Our target was a cold shock protein from Actinomycetes, a member of the CspA family of small nucleic acid binding proteins.

The target sequence: MSAQQGIVREWHEELGWGVIDAPTVPGGCWAHFSALEMPGYRVLSAGQRVTFVAEAGEQDGFAYRAVSVRPN

The starting design, an 87-residue helical minibinder: LQQYFARIEELRQMLKDNSKDLKALKQILKQVMALFYIVLALLEKAQREGADPDYIRQLEELDRQLFDLHVQLVKALKRAEAAIAAQ

In silico complex, binder last:
Amino acid sequence: MSAQQGIVREWHEELGWGVIDAPTVPGGCWAHFSALEMPGYRVLSAGQRVTFVAEAGEQDGFAYRAVSVRPN
Amino acid sequence: LQQYFARIEELRQMLKDNSKDLKALKQILKQVMALFYIVLALLEKAQREGADPDYIRQLEELDRQLFDLHVQLVKALKRAEAAIAAQ
């Protein structure tokens, strides 16, 4: 899938995962901290705009999971 | 890299042995995340510098194993928290 814009719904810093919302990923896109493409500590904040690539795939009750996530 | 593979197996065993112990799971999570950051840094460096392909493949396997373990650990934490809340 191609890169798209999303907004971070929530980020669980101590657990290393979170959820990204976008119209193309109904129910939200699960994102693991290892998918974050950024220097230093890999963390996002609720409300943050990101560029991400999602794939269909069940993860923790979500129908989509992130292949890559890059802060804007 | 064999020390990192050995450490991952040790952490897998600790997860199995402590799957309902919320405090232990949180400590295991800290250790898994610390090791994961080490492996991610090594992989990024190796890829940028064009290191030996076998070395890169081993780092990618470590990445995969740490990812699987981390996901399993987060699930175990959620189950342990839910079990405590149900009491």

The site on the target comprised strand residues G16, W17, W30 and H32, helical residues E13, E14, L15, F33 and S34, and loop residues G40, Y41, R42, Q59 and D60. The binder faced this aromatic-rich surface with L29, M33, F36, Y37 and L40 from its second helix, and F67, H70, V71, V74 and K78 from its third.

Each step applied one or two replacements to the best design so far, which I will call the incumbent. All the structures and binding effects were computed, not measured, and only experiments could confirm them.

We began with F36H, and with it applied, predicted binding was greatly enhanced. The phenylalanine, in the binder's second helix, had rested against target H32, F33 and S34, whereas histidine touched only F33. Binder H70 also lost contact with target G16. Lost contacts hardly explain a gain, but a smaller, more polar ring may have been easier to accommodate beside the target's histidine and serine. This variant became the incumbent.

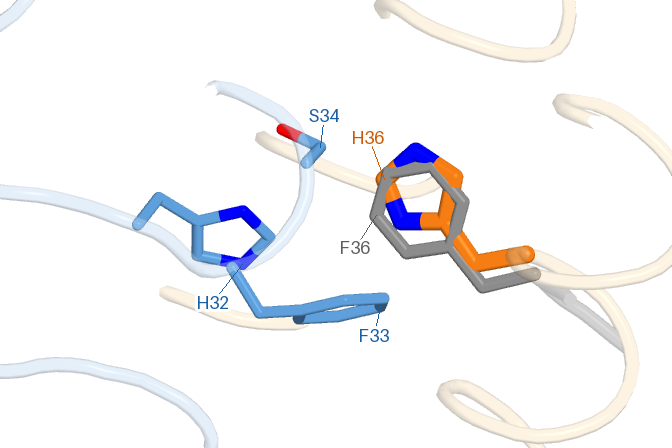
F36H beside target H32, F33 and S34, with the old side chain in gray, the new one in orange and target residues in blue. Only one of the repeated predictions is pictured each time, with dashes for its possible hydrogen bonds; the text counts only contacts that most of the models share.

In step two, the Q47R variant was predicted to engage the target about as strongly as the incumbent did. Neither glutamine nor arginine at this second-helix position made lasting contact with the target, so the added charge apparently found no partner. The incumbent stayed.

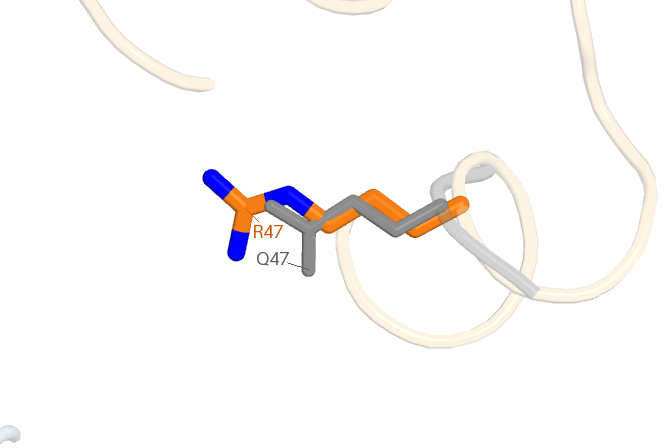
Q47R, with no target residue near enough to draw.

Step three was L29F, in the model a far worse binder than the incumbent. The leucine, in the second helix, had leaned on target L15. With phenylalanine the binder could not be placed reliably, so I can only infer that a rigid aromatic ring was too bulky there. Leucine was retained.

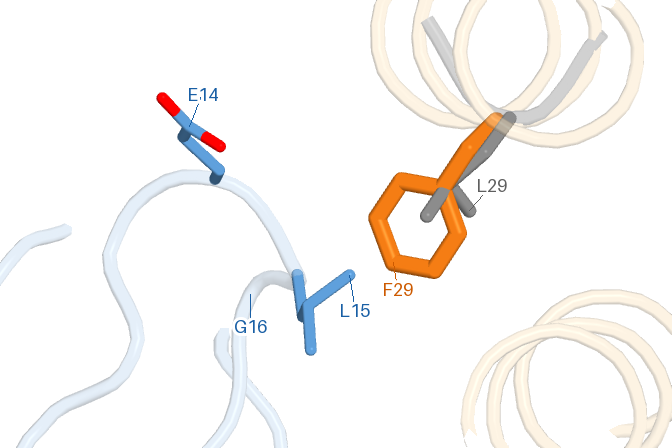
L29F with target E14, L15 and G16.

Step four combined L29F/L77M, and there was reason to expect much weaker binding. Both leucines had faced target L15, although L77, on the third helix, only grazed it. Again no trustworthy arrangement of the complex emerged. L29F alone had been enough to cause this, and a flexible methionine did not rescue it. The pair was dropped.

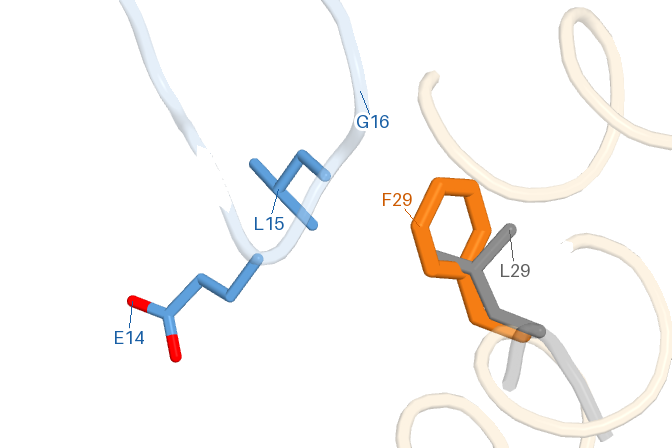
L29F from the L29F/L77M variant, with target E14, L15 and G16.

If M33R was introduced, as in step five, the prediction was that binding would weaken sharply. The methionine, on the second helix, had lain against target G16 and F33. Arginine exchanged that packing for a hydrogen bond to the backbone of target E13, probably poor compensation for disturbing a nonpolar patch. Methionine stayed.

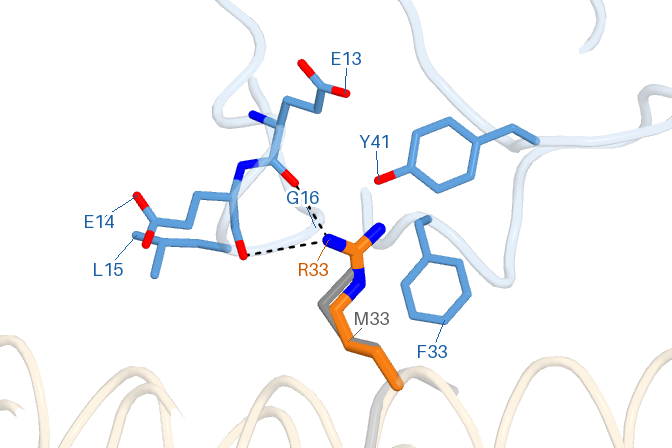
M33R among target E13, E14, L15, G16, F33 and Y41.

With H36T applied in step six, predicted binding was reduced. Threonine still touched target F33, as histidine had, but binder L40 lost its contact with target R42. Since histidine outranked both phenylalanine and threonine, this position seemed to prefer a polar ring of intermediate size, and the incumbent kept it.

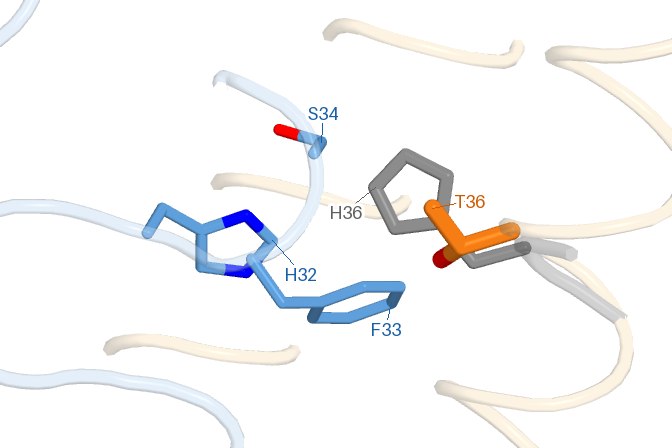
H36T with target H32, F33 and S34.

In step seven, the L29I/Q47R variant engaged the target more strongly in the model than the incumbent did. Isoleucine kept leucine's contact with target L15, and position 47 remained out of contact. On the third helix, binder V71 now reached target Q59, and binder L77 settled against target L15. Because Q47R alone had made little difference, L29I was the likelier cause, though it was never tried by itself. Its branching near the backbone may have subtly reseated the helices. Both replacements were carried forward.

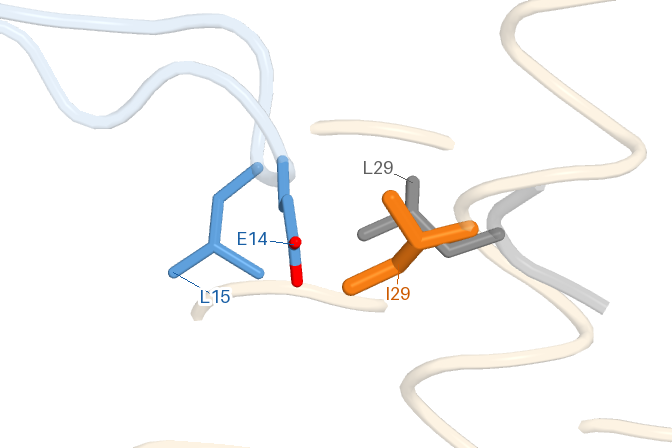
L29I from the L29I/Q47R variant, with target E14 and L15.

Step eight, V71N, gave what was computed to be a worse binder than the incumbent. The valine had packed against target W30 and Q59. Asparagine kept the W30 contact and hydrogen bonded to Q59 instead. An amide must shed water to enter an interface, and the new bond perhaps failed to repay that cost. Valine remained.

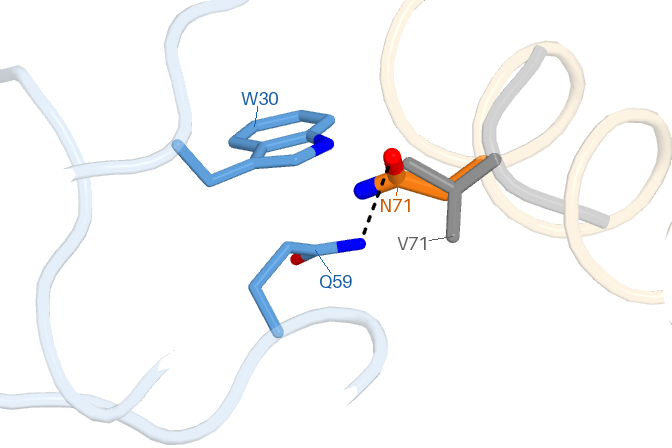
V71N with target W30 and Q59.

For Y37F/H70Y, in step nine, there was reason to expect far weaker binding. Binder Y37 had lain against target F33, Y41 and R42 and hydrogen bonded to the R42 backbone. Binder H70 had bonded to the target's L15 backbone and to its H32, while packing against H32 and F33. The variant lost a hydroxyl on one helix, gained a larger ring on the other, and yielded no reliable complex. This step alone could not divide the blame, and neither replacement was kept.

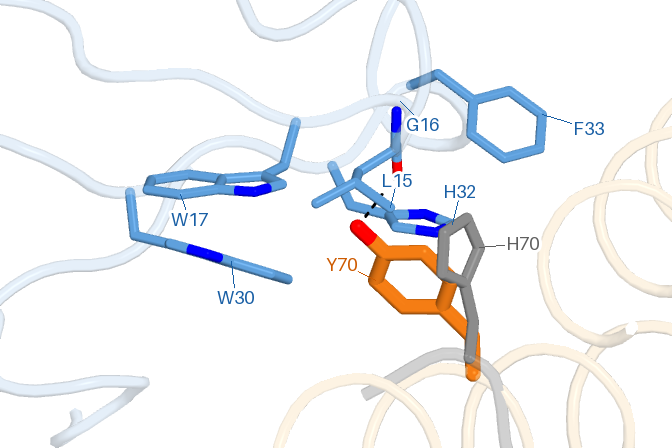
H70Y from the Y37F/H70Y variant, with target L15, G16, W17, W30, H32 and F33.

With L77V applied in step ten, predicted binding was roughly maintained. The shorter valine gave up leucine's contact with target L15, and binder V71 drew away from target Q59. Both contacts had appeared in step seven, so they were probably not the main source of that gain. The incumbent was unchanged.

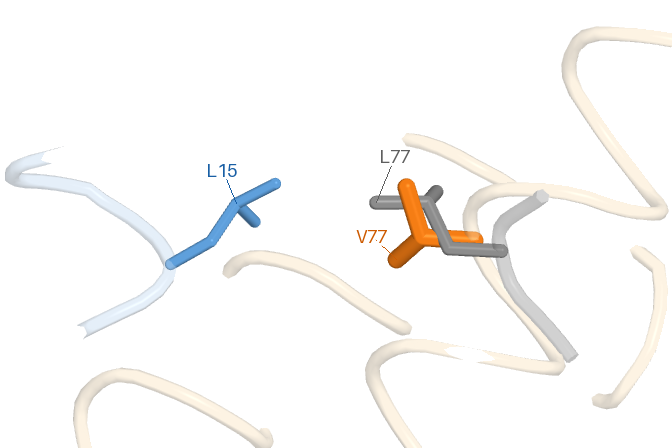
L77V with target L15.

Step eleven took H70Y alone, and this variant was predicted to engage the target far less strongly than the incumbent. Tyrosine still bonded to the target's L15 backbone and packed against its L15, W30 and H32, but the hydrogen bond to H32 and the contact with F33 were gone. Binder M33, V71 and V74 also parted from target G16, W30 and W17, respectively, as though the longer side chain had wedged the surfaces apart. A new salt bridge from binder E44 to target R42 did not make up for it, and histidine stayed.

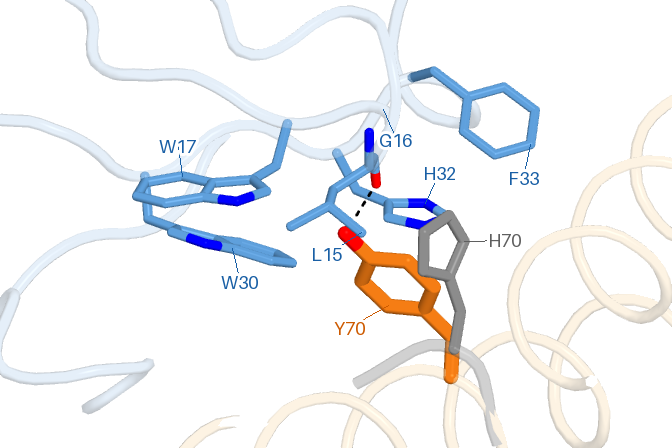
H70Y among target L15, G16, W17, W30, H32 and F33.

Step twelve was V74L, in the model a better binder than the incumbent. Both residues at this third-helix position packed against target W17, so the contacts alone did not explain the difference. Leucine's extra carbon plausibly covered the broad indole ring more snugly. This variant became the incumbent.

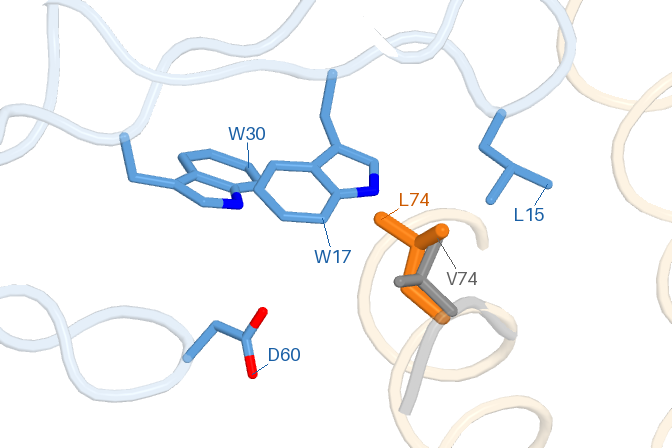
V74L with target L15, W17, W30 and D60.

In step thirteen, H70M was expected to make binding much weaker. Methionine retained packing with target H32, but lost histidine's hydrogen bonds and its contact with target F33. Comparable bulk was apparently no substitute for a ring that can both donate and accept hydrogen bonds. The replacement was set aside.

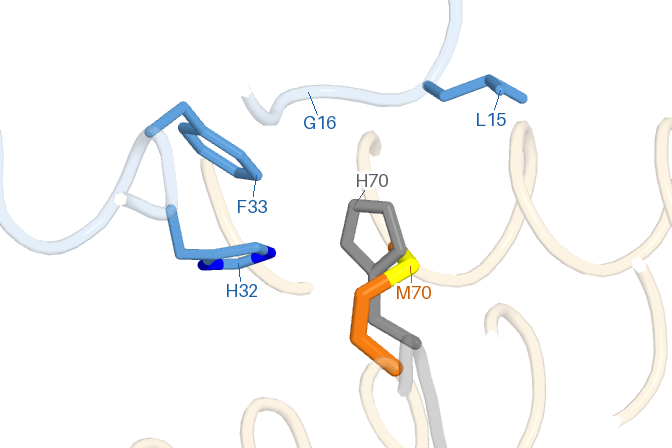
H70M with target L15, G16, H32 and F33.

If Q3E was introduced, as in step fourteen, binding was predicted to stay about the same. This position lay in the binder's first helix, and neither the amide nor the acid had a stable contact with the target. The incumbent kept its glutamine.

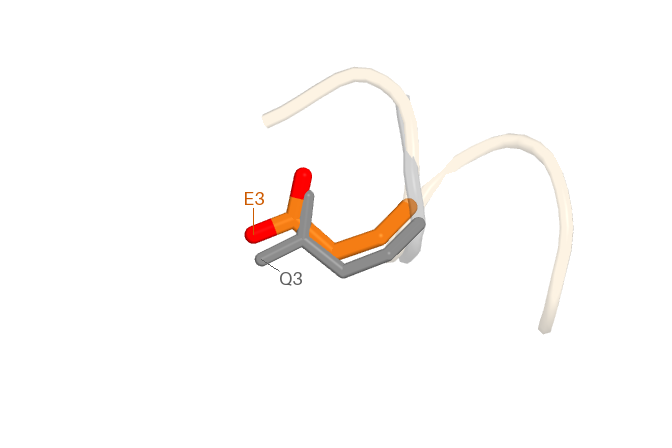
Q3E, with no target residue close enough to show.

With L74F applied in step fifteen, computed binding was reduced. Leucine had touched only target W17, while phenylalanine reached target L15 and W30 as well. Touching more residues need not mean fitting better. Taken with valine, the result suggested a space that leucine filled and a stiff ring crowded, and leucine remained.

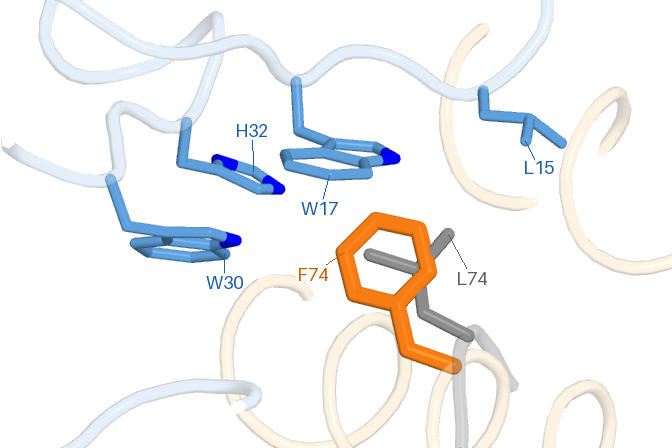
L74F with target L15, W17, W30 and H32.

In step sixteen, the K26Q/L77F variant was modelled to engage the target about as strongly as the incumbent. On the second helix, lysine had just brushed target L15, whereas glutamine rested on target E14 and hydrogen bonded to its backbone. Phenylalanine at 77 preserved leucine's contact with target L15, a residue that binder L74 now reached and binder M33 no longer did. The replacements may each have been neutral or may have cancelled out. Neither was adopted.

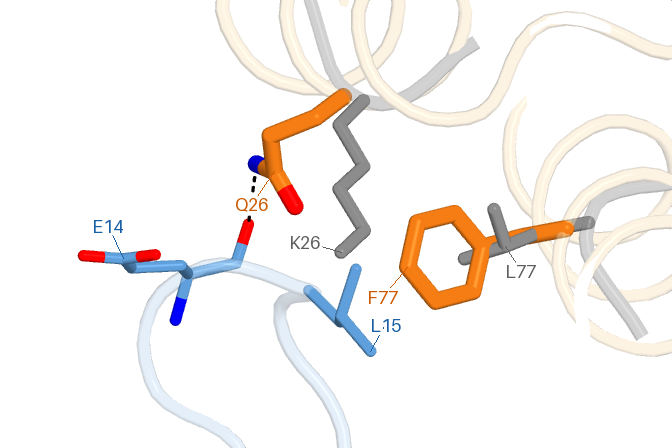
K26Q/L77F with target E14 and L15.

Step seventeen, H70T, produced a far worse predicted binder than the incumbent. Of histidine's interactions, threonine kept only the packing against target H32. Its hydroxyl could form hydrogen bonds in principle, but presumably sat too close to the helix to reach the same partners. The incumbent stood.

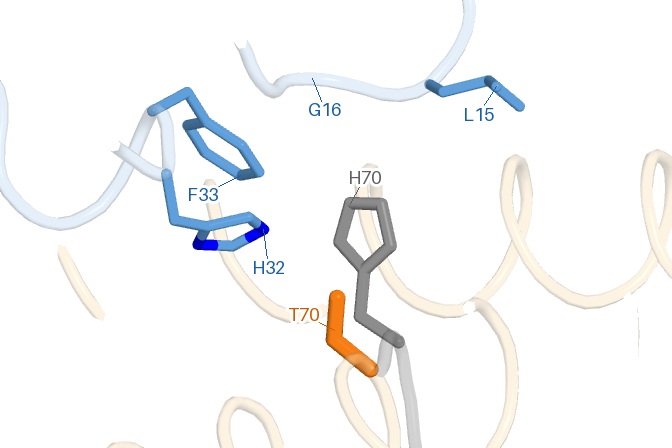
H70T with target L15, G16, H32 and F33.

For H70S, in step eighteen, there was reason to expect weaker binding. Serine likewise kept only the packing with target H32. Elsewhere, binder H36 gained contact with target S34, and binder K78 traded its salt bridge with target D60 for a hydrogen bond to that residue's backbone. These adjustments may explain why the loss was milder than with tyrosine, methionine or threonine. Histidine was retained.

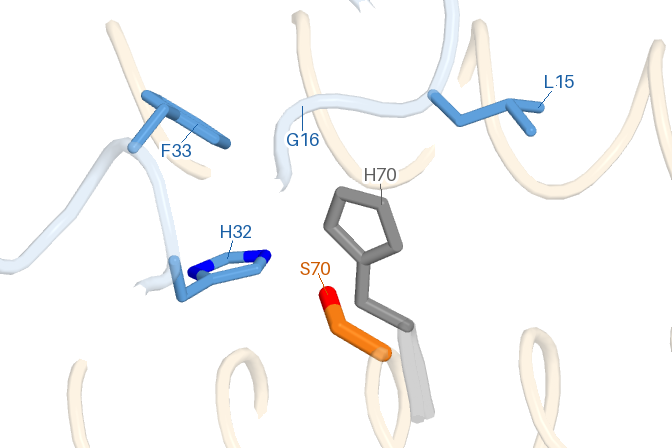
H70S with target L15, G16, H32 and F33.

If K75E was introduced, as in step nineteen, the prediction was that binding would hardly change. The lysine, on the third helix, had no persistent target contact, and glutamate merely skimmed target Q59. The position seemed too peripheral for a charge reversal to matter, and the incumbent stayed.

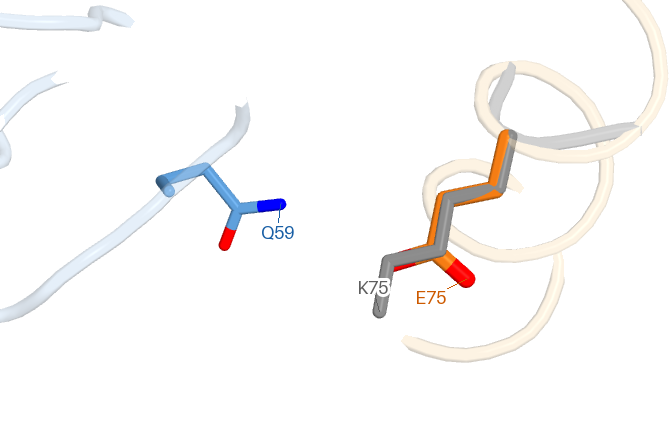
K75E with target Q59.

The best design overall was therefore the incumbent from step twelve, carrying L29I/F36H/Q47R/V74L. It ranked far above the start in predicted binding, and its interface was modelled with confidence.

Its sequence: LQQYFARIEELRQMLKDNSKDLKALKQIIKQVMALHYIVLALLEKARREGADPDYIRQLEELDRQLFDLHVQLLKALKRAEAAIAAQ

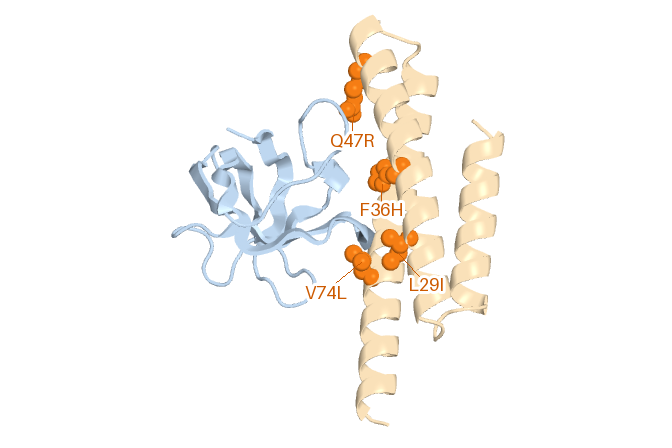
The whole final complex, with the target in pale blue, the binder in pale orange and the L29I/F36H/Q47R/V74L side chains as orange spheres.

So what did this target want from a binder? The predictions favored a histidine at binder position 70, hydrogen bonded to the target's L15 backbone and H32, with closely sized side chains around it. These were isoleucine at 29 against target L15, methionine at 33 over target L15, G16 and F33, histidine at 36 beside target F33, valine at 71 by target Q59, and leucine at 74 on target W17.

The modelled interface also included binder Y37 and L40 around target R42, binder F67 on target W30 and H32, and the salt bridge from binder K78 to target D60, though none of these was varied alone. Binder positions 3, 26, 47, 75 and 77 tolerated what was tried.

The predictions argued against phenylalanine at binder positions 29, 36 or 74, arginine at 33, threonine at 36, asparagine at 71, and every substitute tried for H70. On this surface, they favored a side chain of suitable size and polarity over one that simply touched more of the target.